Scientist: The target is the PsbP C-terminal domain-containing protein from Chlamydiota bacterium.

Target sequence: MPYKKLLICLALICCSNLFAAKRNKADIPKVNHESEVVATEKPFALTPPKGWQYIKDKAQLPGKVELLFVGAGTTGQFTPSINLATEETLLPVEEYISLAKKYHESQGDTRCTPLGSLDTQAGPVQLLQIDRKTSWGDVRFIQASLINAGQAYVITATCLQKDFNSYCSPFFQTIQSFTIFGENARYGSE

Starting minibinder: MKPEEKIKELFEEYRKKTENADEEEFFFFYVQFFGELIEELGANFEVAKEKLKELLKAYRESKQ

Backbone model:
Amino acid sequence: MPYKKLLICLALICCSNLFAAKRNKADIPKVNHESEVVATEKPFALTPPKGWQYIKDKAQLPGKVELLFVGAGTTGQFTPSINLATEETLLPVEEYISLAKKYHESQGDTRCTPLGSLDTQAGPVQLLQIDRKTSWGDVRFIQASLINAGQAYVITATCLQKDFNSYCSPFFQTIQSFTIFGENARYGSE
Amino acid sequence: MKPEEKIKELFEEYRKKTENADEEEFFFFYVQFFGELIEELGANFEVAKEKLKELLKAYRESKQ
């Protein structure tokens, strides 16, 4: 189990599945803490696509997963999803991402593509596209990672590769909604 | 085909699929099961969450 502390977040990358939404664009910059999904222990928020169901009760979530969004209207095929997981880390973000990439590429049937960075309300996240052949079909994971004050925040959005054109916009809108609030909201300067 | 019987069949199907799964595989099935429950139960989202709790409990017990 100790070797899993760093790699659990990486393994959850592969486990994290979700979801479908043909949606209107979510308007993310609004300040509605009571209407947004907020983890109970940590001061952060992530806005699900419209109509998606969610679980925020940590007792119902395995591992280091804090939030799970599941698509509304999914029809007995592949269920797309978005999750947020956290773990403590002493690694700089570049090394964290490098280890994630190596982990995924060491598994057969997996291709990892860095996509650069994306600005969120919590600062820039680094994006990794992970394409994997599975028994459910060809799956795509979009993983957004940020390290802040010794915590890695990892958002993983999952759908079938063939459906990605339909989910791309809501996935990135949800990722862009990521914020850290309260007295710990900062840019990492001293 | 009664909804209660369908939910029972879905639960037993996923319980069997997950009994030897590691945590990574389990979470994958967990999400898929939730998706199928929502489809069968519609707006009865709380009942779906109760069935999820049952699956998670069964999985944790199988690992002891």

Every structure here is computed, so every binding effect is a prediction, not a measurement.

Binder E39, in helix 2, grazes target T74, T75 and G76, while binder K53, in helix 3, rests against target Q60. Would E39->L + K53->R tighten or loosen the grip on the target?

Colleague: Loosen it, in the prediction. The binder shifts, with L39 against target A72 and R53 still at target Q60. Leucine may suit that polar loop poorly, but neither edit is isolated.

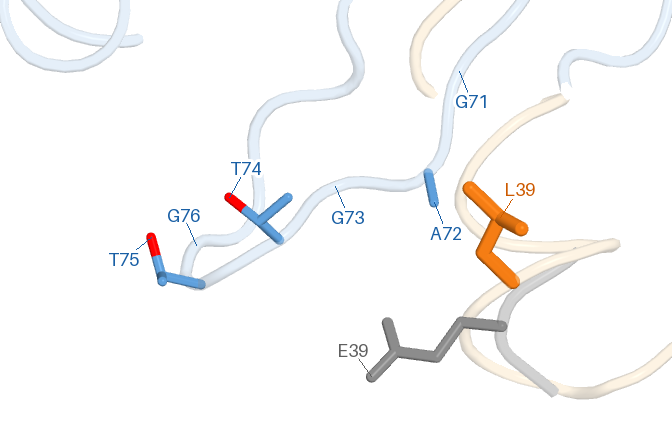
E39->L beside target G71 to G76, with the old side chain gray, the new one orange and target residues blue. Each close-up shows one of several predicted models, with close polar atoms joined by dashes; a bond that most other predictions lack is treated as absent in the text.

Scientist: In helix 2, E24 touches target A11, and Q32 hydrogen-bonds to the backbone of target T79. Is E24->Q + Q32->K worse at binding than the parent sequence?

Colleague: Yes, it is predicted to be far worse. No reliable bound arrangement emerges. Losing the glutamine's backbone bond could contribute, though either edit might be responsible.

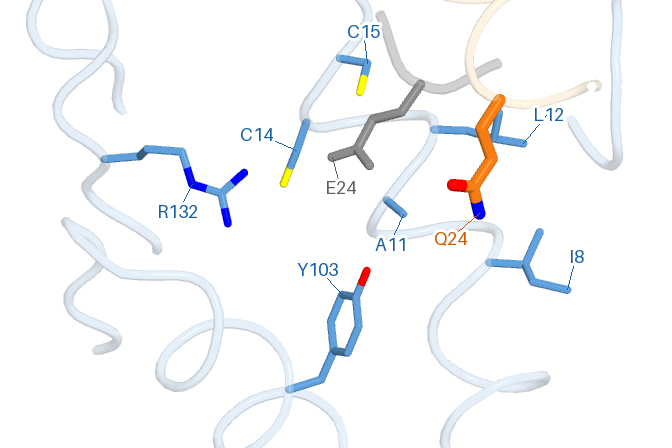
E24->Q with target A11, L12, Y103 and R132.

Scientist: On the same helix, F29 meets target W136 and V31 meets target L68. Does F29->L + V31->L bind more tightly or more loosely than the parent sequence?

Colleague: More loosely, as modelled. L29 has no steady partner, L31 only brushes target L68, and the binder shifts, breaking Q32's bond to target T79. A lost aromatic contact or extra bulk at 31 could explain it.

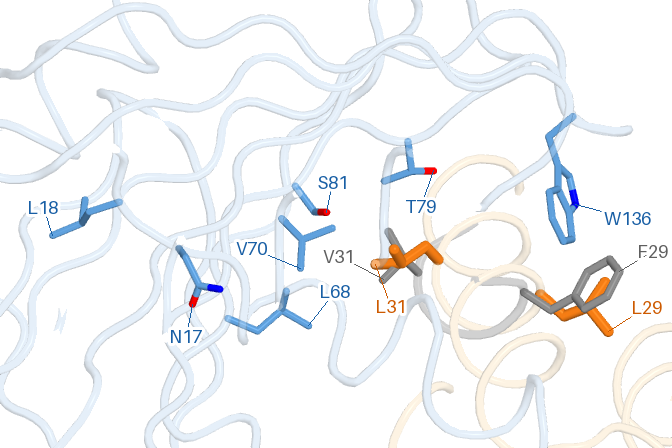
F29->L + V31->L with target L68, T79 and W136.

Scientist: F28, in helix 2, lies against target F78 and W136. Would F28->P tighten or loosen the grip?

Colleague: The expected grip is looser, with no dependable placement of the binder. Proline removes a large hydrophobic side chain and lacks the backbone NH a helix uses, so both packing and fold probably suffer.

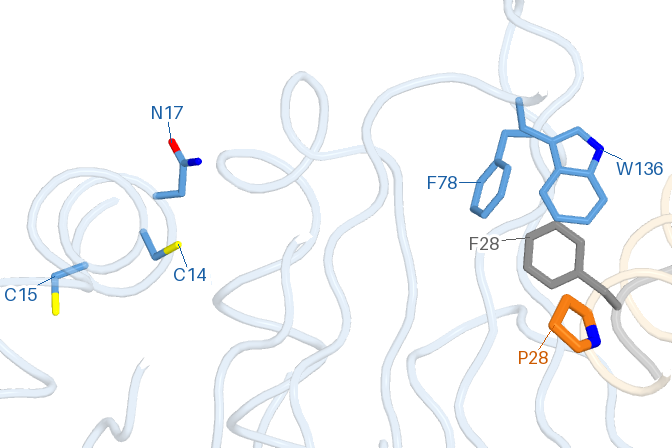
F28->P with target F78 and W136.

Scientist: Binder V31 touches target L68, and binder Q32 bonds to target T79. Is V31->T + Q32->F a worse binder than the parent sequence?

Colleague: Yes, it is computed to be worse, and its position is uncertain. Threonine brings a hydroxyl to a hydrophobic contact, and phenylalanine cannot make glutamine's hydrogen bond. Either could matter.

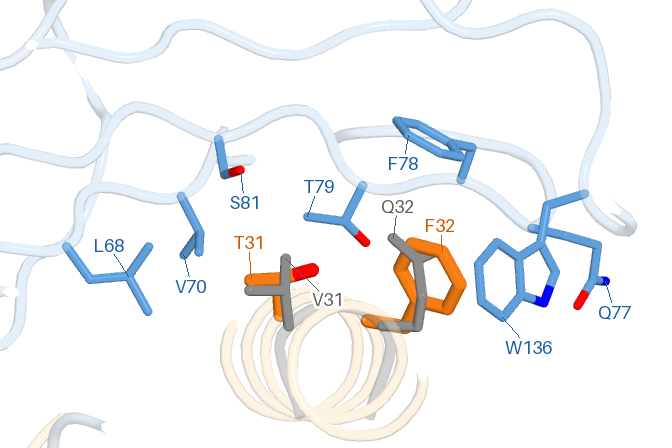
V31->T + Q32->F with target L68, F78 and T79.

Scientist: Binder E39 only skims the target loop at T74 to G76. Does E39->N bind more tightly or more loosely than the parent sequence?

Colleague: More tightly, by prediction, so this variant becomes the parent sequence. N39 hydrogen-bonds to target T74 and the backbone of G71 and G73, and rests against A72. A shorter, neutral amide that can both donate and accept hydrogen bonds seems a better match for this loop.

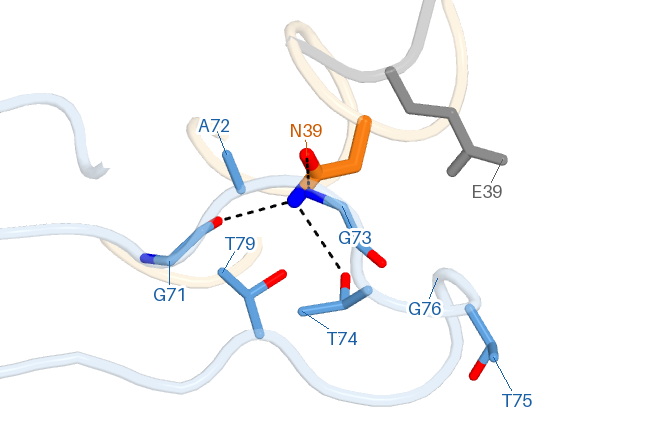
E39->N with target G71, A72, G73 and T74.

Scientist: Binder F28 now sits among target F78, W136 and F141. Would F28->M tighten or loosen the grip?

Colleague: Tighten it, as modelled, and the edit is carried forward. M28 touches the same aromatic residues, so the contacts alone don't explain the gain. Flexible methionine may fit among the rings more comfortably while preserving the helix.

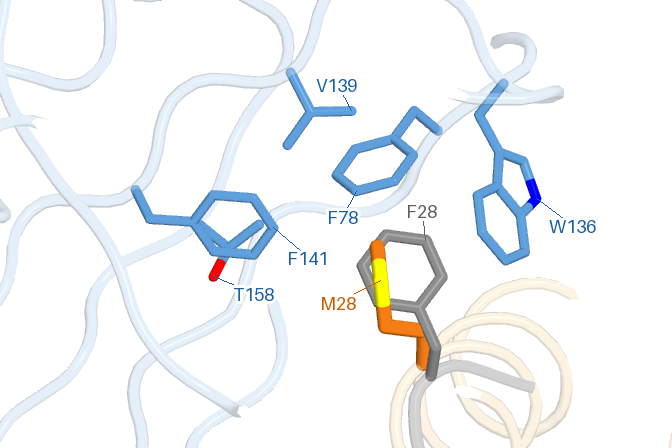
F28->M with target F78, W136, V139 and F141.

Scientist: I38, in helix 2, touches target Q53, while A43, in a binder loop, has no steady target contact. Is I38->R + A43->V worse than the parent sequence?

Colleague: No, predicted binding is better, and both edits are kept. R38 hydrogen-bonds to target Q53 and the backbone of G71 and A72, while binder N39 gives up its contacts with target G71, A72 and G73. Arginine's reach toward backbone carbonyls is a plausible cause, though a contribution from V43 can't be excluded.

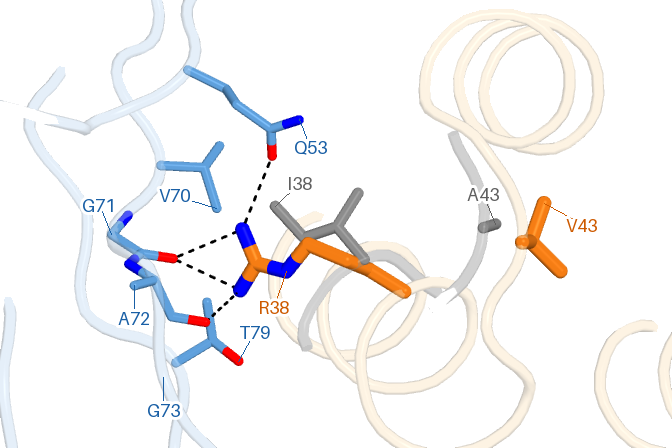
I38->R + A43->V with target Q53, G71 and A72.

Scientist: L56, in helix 3, lies along target Q60, L61 and P62. Does L56->Q bind more tightly or more loosely than the parent sequence?

Colleague: More loosely, the prediction says. Of those target partners, Q56 keeps only P62, and binder V31 loses target T79 and S81. A polar amide probably covers this partly hydrophobic patch less well than leucine.

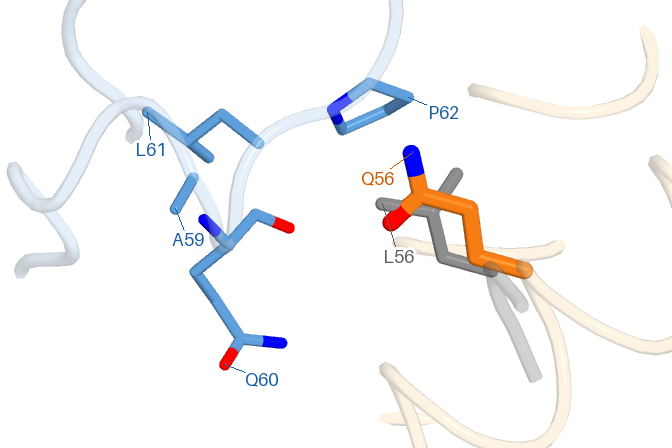
L56->Q with target Q60, L61 and P62.

Scientist: F34, in helix 2, presses on target V70. Would F34->M tighten or loosen the grip?

Colleague: Loosen it greatly, in the model. M34 still touches target V70, but binder E24 loses target Y103 and binder Y30 loses target L68. The local contact doesn't explain so large a drop; perhaps the rigid ring helps seat the whole helix.

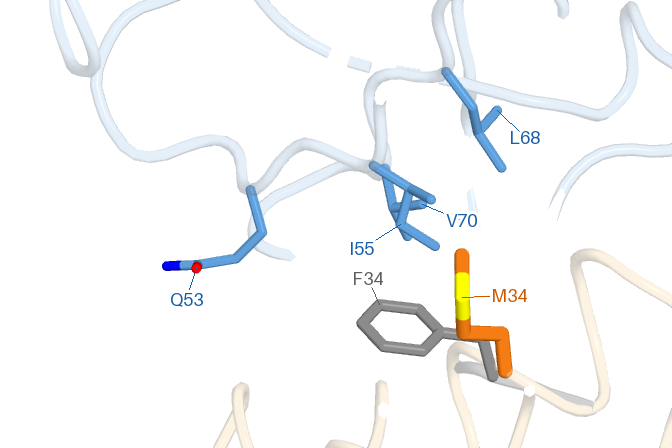
F34->M with target I55, L68 and V70.

Scientist: Next along the helix, G35 scarcely reaches target T79. Is G35->K worse at binding than the parent sequence?

Colleague: Yes, it is expected to be far worse. K35 touches target T79 and bonds to the backbone of G71, but the binder shifts, separating its E24 from target Y103 and its F26 from target P62. There may be too little room here for a long side chain.

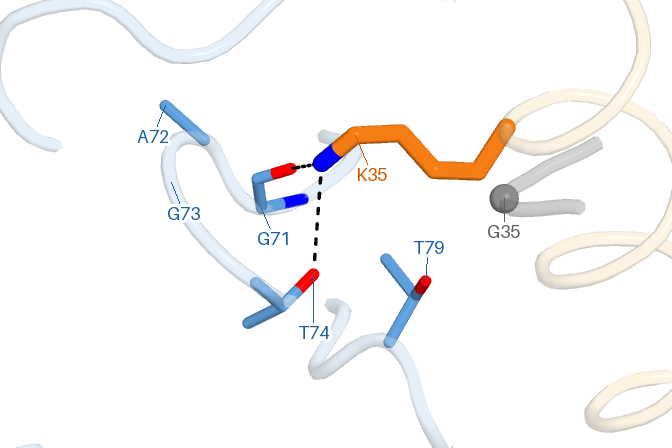
G35->K with target G71 and T79.

Scientist: Binder Q32 now nestles against target F78, T79 and W136, keeping its bond to the T79 backbone. Does Q32->I bind more tightly or more loosely than the parent sequence?

Colleague: Much more loosely, as computed. I32 retains target F78 and W136 but loses T79 altogether. This lone edit suggests that the amide's backbone bond matters, consistent with the paired variants that put lysine or phenylalanine here.

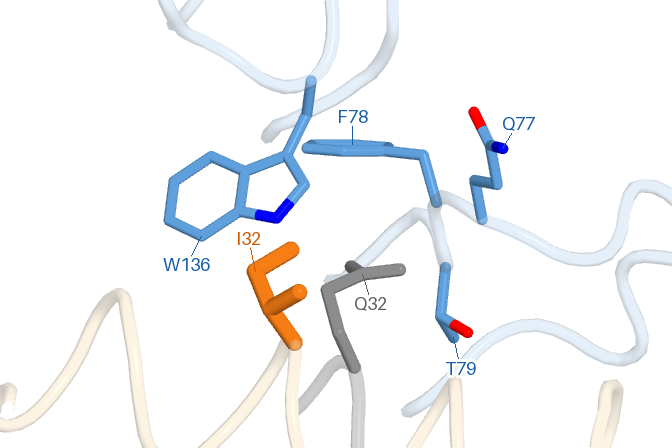
Q32->I with target F78, T79 and W136.

Scientist: F26, in helix 2, rests on target P62, and binder K53 on target Q60. Would F26->P + K53->R tighten or loosen the grip?

Colleague: The predicted grip loosens. R53 gains a salt bridge to target D57, but P26 has no steady contact, and binder Y30 loses its bond to target Q60. Removing the ring and straining the helix may outweigh the bridge, although the edits aren't separated.

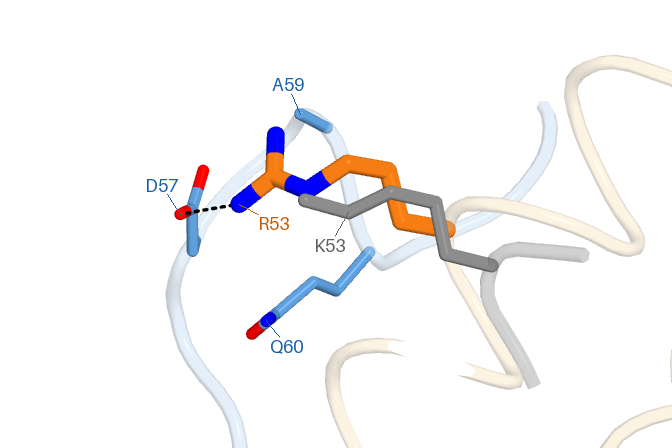
K53->R with target D57, A59 and Q60.

Scientist: Y30, in helix 2, bonds to the backbone of target Q60 and touches L68, while binder L56 covers target Q60 to P62. Is Y30->E + L56->I worse than the parent sequence?

Colleague: Yes, modelled binding is far worse. The binder moves, putting E30 against target C15 and F19, and I56 against target F19. Glutamate lacks tyrosine's ring and donor hydroxyl, which may release an anchor, though isoleucine's different shape could also contribute.

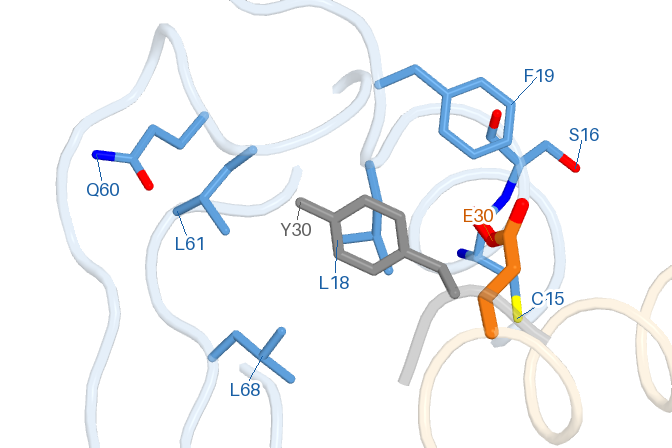
Y30->E with target C15, F19, Q60 and L68.

Scientist: Binder F26 leans on target P62, and E50, in helix 3, just brushes target Q60. Does F26->V + E50->D bind more tightly or more loosely than the parent sequence?

Colleague: More loosely, by prediction. D50 remains marginal, V26 has no steady contact, and binder E24 and K49 lose their respective bonds to target Y103 and Q60. Both replacements at 26 forfeit target P62, suggesting the ring is useful, but neither appears alone.

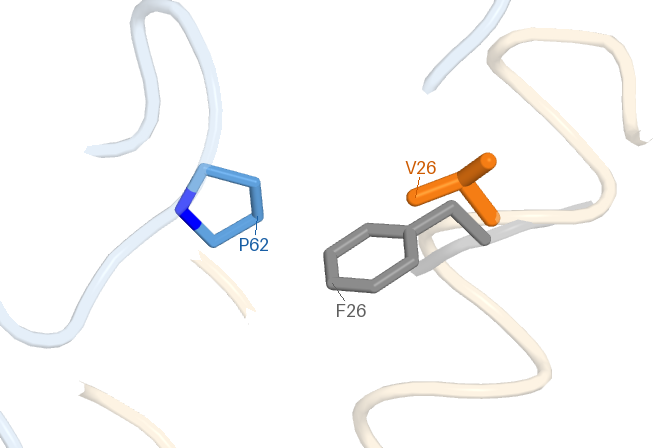
F26->V with target P62.

Scientist: Which design comes out best overall?

Colleague: The one carrying F28->M + I38->R + E39->N + A43->V. It is predicted to bind far better than the start, with a confidently modelled interface.

Final sequence: MKPEEKIKELFEEYRKKTENADEEEFFMFYVQFFGELRNELGVNFEVAKEKLKELLKAYRESKQ

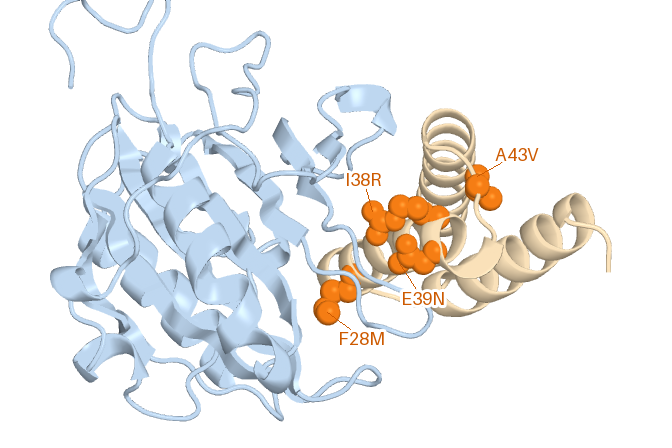
The whole final complex, with the target pale blue, the binder pale orange and side chains that differ from the start as orange spheres.

Scientist: What does this target want from a binder?

Colleague: The predictions favor a hydrophobic face on helix 2. That means flexible M28 among target F78, W136 and F141, compact V31 against target L68, and aromatic rings around them: F26 and F27 at target P62, F29 at target W136, and F34 at target V70. Helix 3 adds nonpolar L56 along target Q60 to P62.

They also favor side chains that hydrogen-bond to the target's backbone: binder Y30 to Q60, binder Q32 to T79, and binder R38 to G71 and A72, with a small amide at binder 39 beside target T74 and T75. The evidence is cleanest at binder positions 28, 32, 34, 35, 39 and 56, where edits appear singly.

The predictions argue against proline in helix 2, a long side chain at 35, a polar one at 56, and giving up the ring at 34 or the amide at 32. A new hydrogen bond or salt bridge is no assurance of better predicted binding when established contacts are lost elsewhere.